This site on the THAP4-like heme-binding beta-barrel domain-containing protein poses a mixed chemical problem. It is built mostly from loops, where nonpolar side chains lie beside arginines and backbone polar groups, so a binder has to cover the greasy parts without leaving the polar ones unpaired.

Target sequence: MNPICGDWRLQMKTPIGTIEADYHFEEHDGVVTGTANGAGEAVALTDLVTGDTPDGQHAAWRQQITRPLRLNLEYDVSITGDTLTGESRAGRLPRTRVTGRRITA

Starting minibinder, 89 residues: MSEELEKKLLEAIKSGQFDELISEMLEEFIDDVAEVLESKGKPDKIKKKKREFKKFYRKYRDILSEEQREQMKALIKIMKKAIKYLEEN

Computed backbone of the complex, before any changes:
Amino acid sequence: MNPICGDWRLQMKTPIGTIEADYHFEEHDGVVTGTANGAGEAVALTDLVTGDTPDGQHAAWRQQITRPLRLNLEYDVSITGDTLTGESRAGRLPRTRVTGRRITA
Amino acid sequence: MSEELEKKLLEAIKSGQFDELISEMLEEFIDDVAEVLESKGKPDKIKKKKREFKKFYRKYRDILSEEQREQMKALIKIMKKAIKYLEEN
Repeated sequence: MNPICGDWRLQMKTPIGTIEADYHFEEHDGVVTGTANGAGEAVALTDLVTGDTPDGQHAAWRQQITRPLRLNLEYDVSITGDTLTGESRAGRLPRTRVTGRRITA
Repeated sequence: MSEELEKKLLEAIKSGQFDELISEMLEEFIDDVAEVLESKGKPDKIKKKKREFKKFYRKYRDILSEEQREQMKALIKIMKKAIKYLEEN
């Protein structure tokens, strides 16, 4: 099972505000898929790729938030145990630090 | 407020294309912020745009749907945060 599988709470501090959302990842037949959940709406992640690195499992994906405004996001992260770290970008703004923790309840 | 912006927004409300227009305006705004950051320029254009959207909202909020009002408020909030960020950096 890919280490990213399960539930996560991510936080991104961006030039246009702090974005926080919950993420769910599953693996079926070796393919990892994910959804982002916020404000009562779930959005499927696109272009999701995962891979091994010397420092742990890597993942990258795109998503579009649709409510209240449409916003395109990109993520590039690494997973170590229950901690997720990396970078995200909203549109063409500079990449910013992302942090996340596994949700265990 | 720019007569061109006002006409554009009103036409989008009337034609049912408000979602498309507001999404395009957010994308355009994000590009403008990125350009100001890259050039280390002043945010005057960004501030003017926020003032124009606030004026539109105040003038026309009664004809906006609940969803459209939330979209306008969210956009104005994003603009305020971007300006604060640009002034601090």

The binder meets the target through helices 2 and 4. All structures and binding changes here are computational predictions, with nothing measured in the lab.

## Variant 1: K81E

Introducing K81E is predicted to leave binding about the same. Glutamate lies against target I16 and G17 just as lysine does, suggesting that charge matters little at this helix 4 position. The starting design remains the running best.

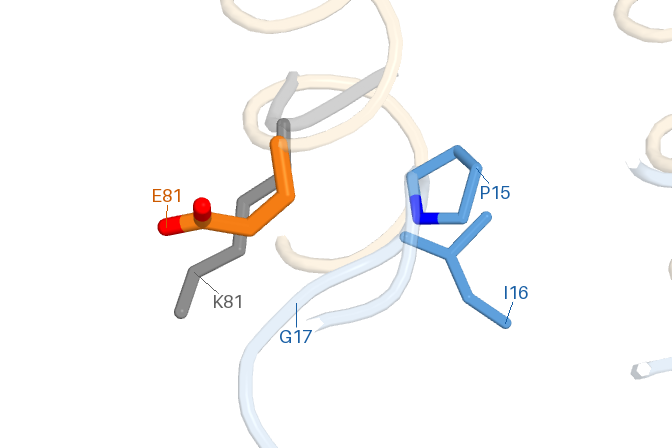
K81E beside target P15, I16 and G17, with the old side chain gray, the new one orange and target residues blue. Each close-up shows one of several predicted models, with close polar atoms joined by dashes; the text counts only contacts that most of the models share.

## Variant 2: I78K

If I78K is made, binding is likely to be better. Isoleucine touches target I16, whereas lysine also reaches L69, perhaps because its longer chain can span the two loops. Binder S23 and Q71 gain hydrogen bonds to the target backbone at R70 and P68, respectively. This becomes the running best.

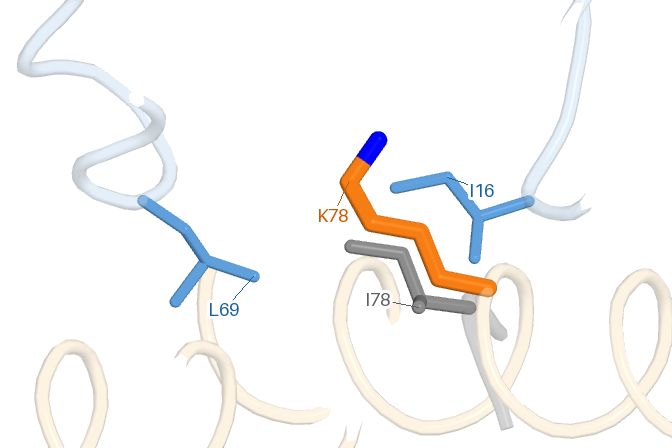
I78K with target I16 and L69.

## Variant 3: E24I/E27M/Y85Q

With E24I/E27M/Y85Q introduced, predicted affinity falls sharply. Both glutamates only graze target R70, and their replacements make no lasting contact. Glutamine still meets target P15. Losing either the nearby negative charge or the aromatic ring could be responsible.

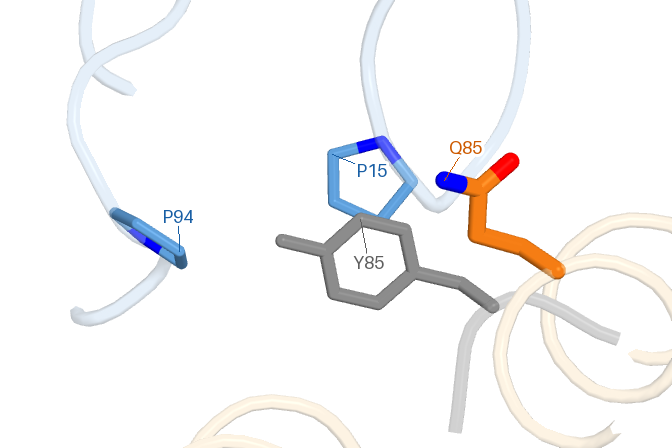
Y85Q with target P15 and P94.

## Variant 4: K81N

Introducing K81N should leave binding much as it is, by prediction. Asparagine preserves the packing against target I16 and G17 and adds a hydrogen bond to the I16 backbone. That brings no clear benefit, and the running best stands.

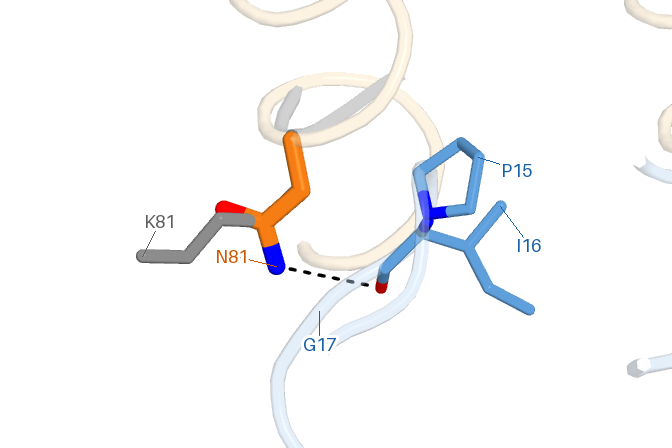
K81N with target P15, I16 and G17.

## Variant 5: E20A/E67W/L75V

If E20A/E67W/L75V is made, binding is expected to be far poorer. Alanine gives up a salt bridge to target R70, and the shorter valine no longer reaches target L69. Tryptophan finds no steady partner where glutamate brushed target R67. Either of the first two losses is a plausible cause.

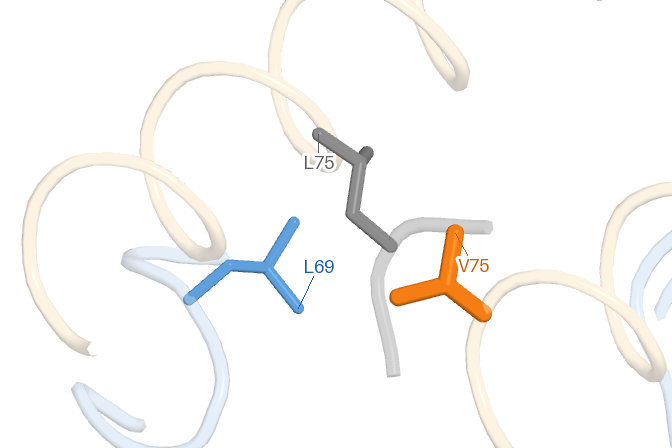
L75V with target L69.

## Variant 6: A82G

With A82G introduced, computed affinity drops steeply. Alanine shares a backbone hydrogen bond with target P15, while glycine only skims P15 and I16. Glycine has the same backbone groups, so I suspect its flexibility loosens this part of helix 4.

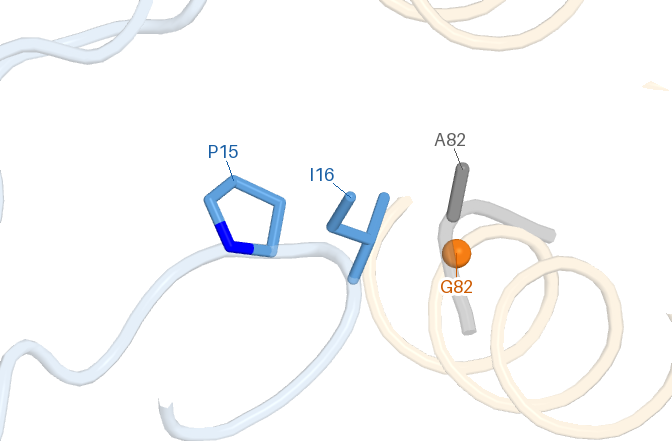
A82G with target P15 and I16.

## Variant 7: V33Y

Introducing V33Y is predicted to lower binding greatly. Tyrosine keeps valine's contact with target L93 and adds P15, but binder I30 loses target I16 and binder K81 loses G17. The ring may be too bulky for this spot on helix 2.

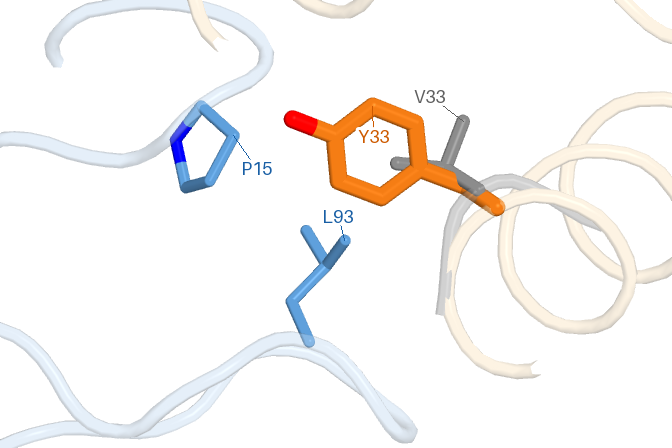
V33Y with target P15 and L93.

## Variant 8: D31F/E67R/Y85F

If D31F/E67R/Y85F is made, modelled binding is much poorer. The binder cannot be placed reliably, so its new contacts are unknown. Chemically, F31 cannot replace aspartate's salt bridge to target R92, and the new arginine might repel target R67.

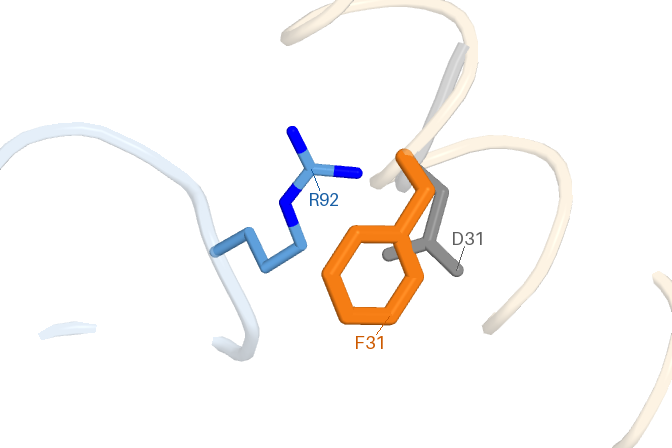
D31F near target R92, with the variant laid onto the earlier design's pose.

## Variant 9: E20I/E70R/Q71L

With E20I/E70R/Q71L introduced, predicted affinity falls. Isoleucine forfeits the salt bridge to target R70. Binder position 70, formerly against target P68, now puts positive charge near target R67. Leucine retains target L69 but loses glutamine's hydrogen bond to the P68 backbone. Each could contribute.

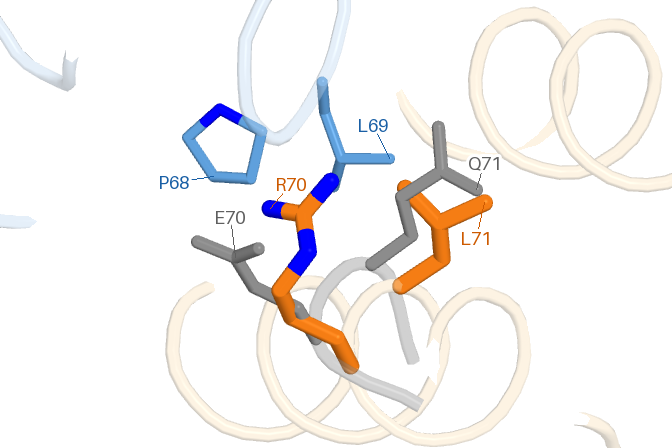
Q71L and E70R with target P68 and L69.

## Variant 10: Y85W

Introducing Y85W is expected to lower binding. Tryptophan extends tyrosine's contact from target P15 to T14, yet binder S23 lets go of target R70 and binder I30 of I16. Accommodating the larger ring seems to cost contacts elsewhere.

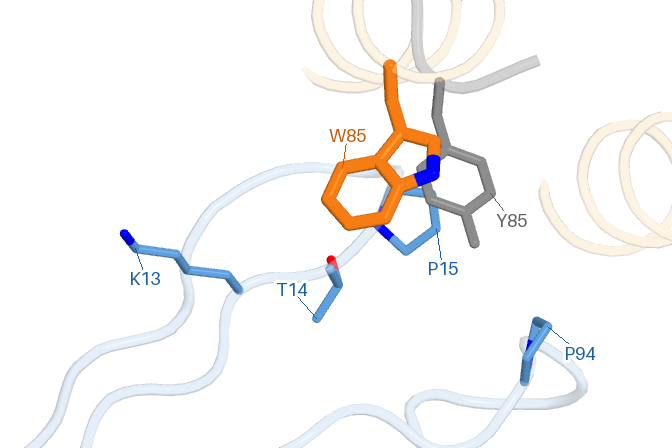
Y85W with target K13, T14, P15 and P94.

## Variant 11: E20D/K78H/K81N

If E20D/K78H/K81N is made, predicted binding is comparable. Aspartate maintains the salt bridge to target R70. Histidine and asparagine both hydrogen bond to the backbone of target I16, but histidine lacks lysine's contact with L69. Gains and losses may cancel, and the running best still carries only I78K.

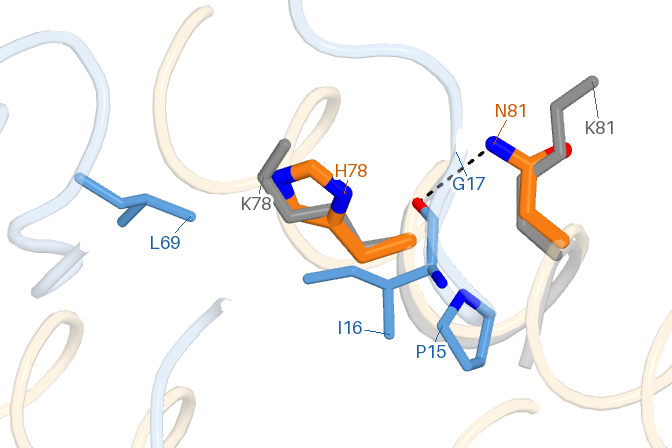
K81N and K78H with target P15, I16, G17 and L69.

## Variant 12: D31E

With D31E introduced, modelled affinity falls a long way. The salt bridge to target R92 survives, but the binder shifts, parting its I22 from target L69 and its S23 from target R70. One extra methylene is apparently enough to move helix 2 out of position.

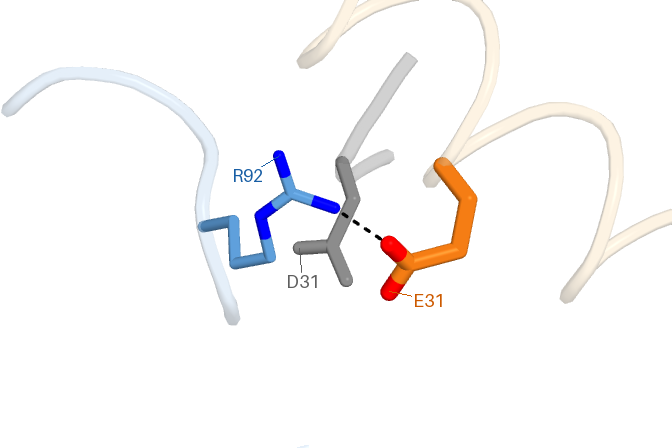
D31E with target R92.

## Variant 13: I22K

Introducing I22K is predicted to weaken binding severely. Isoleucine rests against target L69, and with lysine no dependable complex emerges. The likely problem is a charge placed in a nonpolar contact.

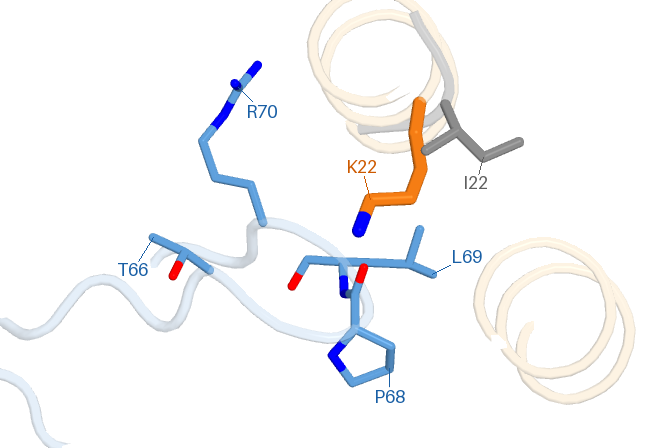
I22K near target T66, P68, L69 and R70, with the variant overlaid on the earlier design's pose.

## Variant 14: S23N/E35D/K81N

If S23N/E35D/K81N is made, binding is expected to be better. N23 keeps serine's hydrogen bond to the backbone of target R70, and N81 adds one to that of target I16. D35 forms a salt bridge with target R92, which glutamate hardly touched, and binder D31 gains a backbone hydrogen bond there. Since K81N alone is neutral, the R92 contacts are an attractive explanation, though E35D is never tested separately. All three join I78K in the running best.

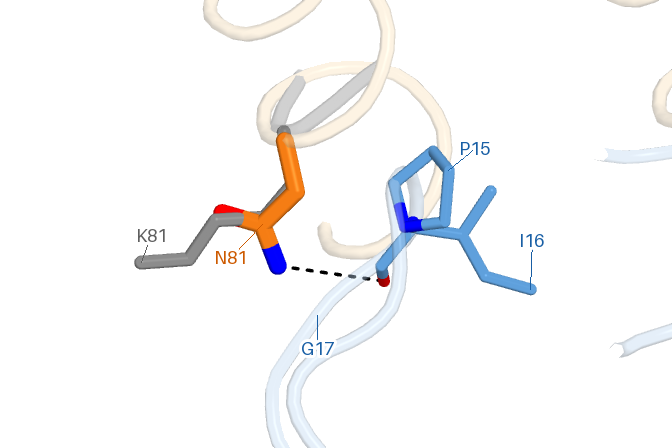
K81N with target P15, I16 and G17.

## Variant 15: N23D/D31E/E38Q

With N23D/D31E/E38Q introduced, computed affinity declines. D23 trades the hydrogen bond to the backbone of target R70 for a salt bridge. At target R92, E31 keeps its salt bridge but loses the backbone hydrogen bond, and Q38 gives up its ion pair. D31E is suspect, having done harm alone.

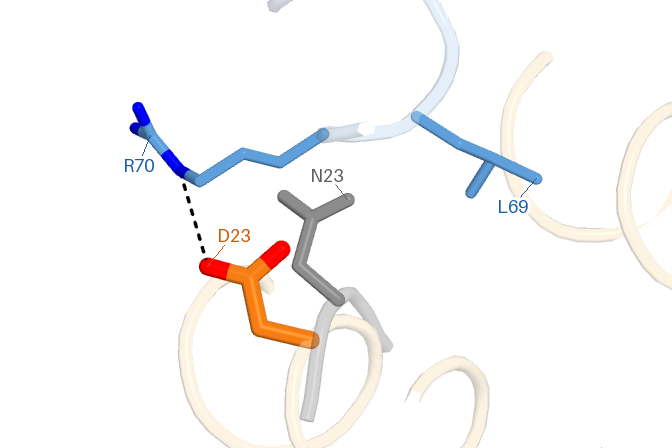
N23D with target L69 and R70.

## Variant 16: L26K/I30M/K78L

Introducing L26K/I30M/K78L lowers predicted binding drastically. K26 still meets target L69 and bonds to the P68 backbone, M30 adds L69 to its contacts, and L78 exchanges L69 for P68. However, the binder moves and loses hydrogen bonds to target R70 and R92. Charge beside L69 may again be at fault, but the substitutions cannot be separated.

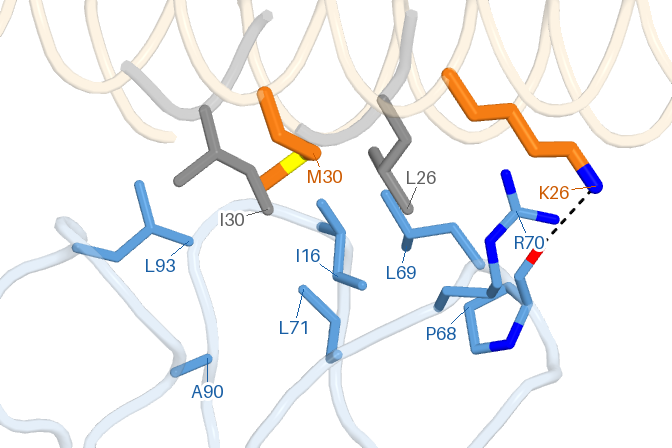
I30M and L26K among target residues including I16, P68, L69 and L93.

## Variant 17: I30F/A82L/Y85W

If I30F/A82L/Y85W is made, binding is predicted to be far poorer. F30 leaves target L93 for L71 and A90, L82 touches target P15 and I16 without alanine's backbone hydrogen bond, and W85 adds target P94. Binder K78 also loses I16. Three larger side chains probably overfill the interface.

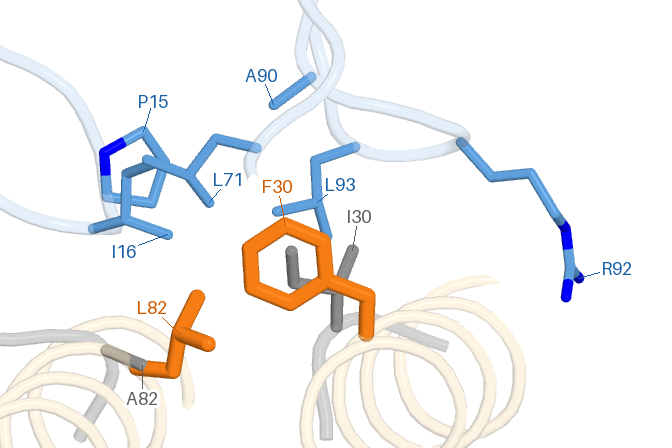
I30F and A82L with target P15, I16, L71, A90, R92 and L93.

## What this target wants

The overall best is variant 14, which carries S23N/E35D/I78K/K81N. It has a confidently modelled interface and is predicted to bind far better than the start.

Final sequence: MSEELEKKLLEAIKSGQFDELINEMLEEFIDDVADVLESKGKPDKIKKKKREFKKFYRKYRDILSEEQREQMKALIKKMKNAIKYLEEN

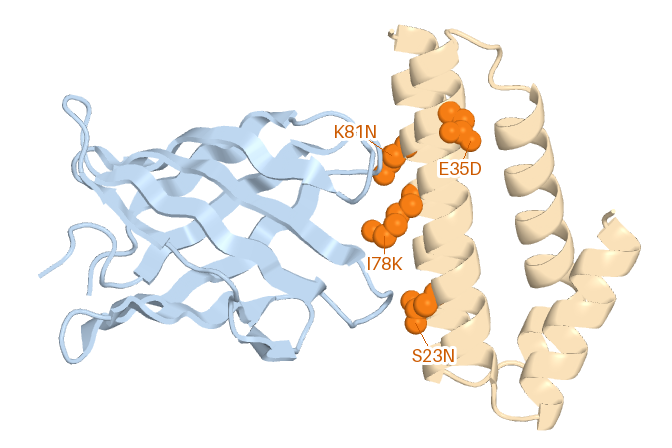
The final complex, with the target pale blue, the binder pale orange and side chains that differ from the start as orange spheres.

The predictions favor modestly sized nonpolar side chains at the heart of the interface: binder I22, L26 and A74 around target L69, and binder I30, V33 and L37 along target I16, L93 and P94. Lysine suits position 78, spanning target I16 and L69, while A82 and Y85 suit target P15.

Around this core, they favor amides at binder positions 23, 71 and 81 that hydrogen bond to the target backbone, although 81 is tolerant. Target R92 is best met by acids at binder 31, 35 and 38, with aspartate specifically at 31.

They argue against lysine at binder 22, glycine at 82, bulkier rings at 33 or 85 and, less certainly, removing acids near the target's arginines. An added local contact is a poor trade when it unseats the binder from target L69 and R70.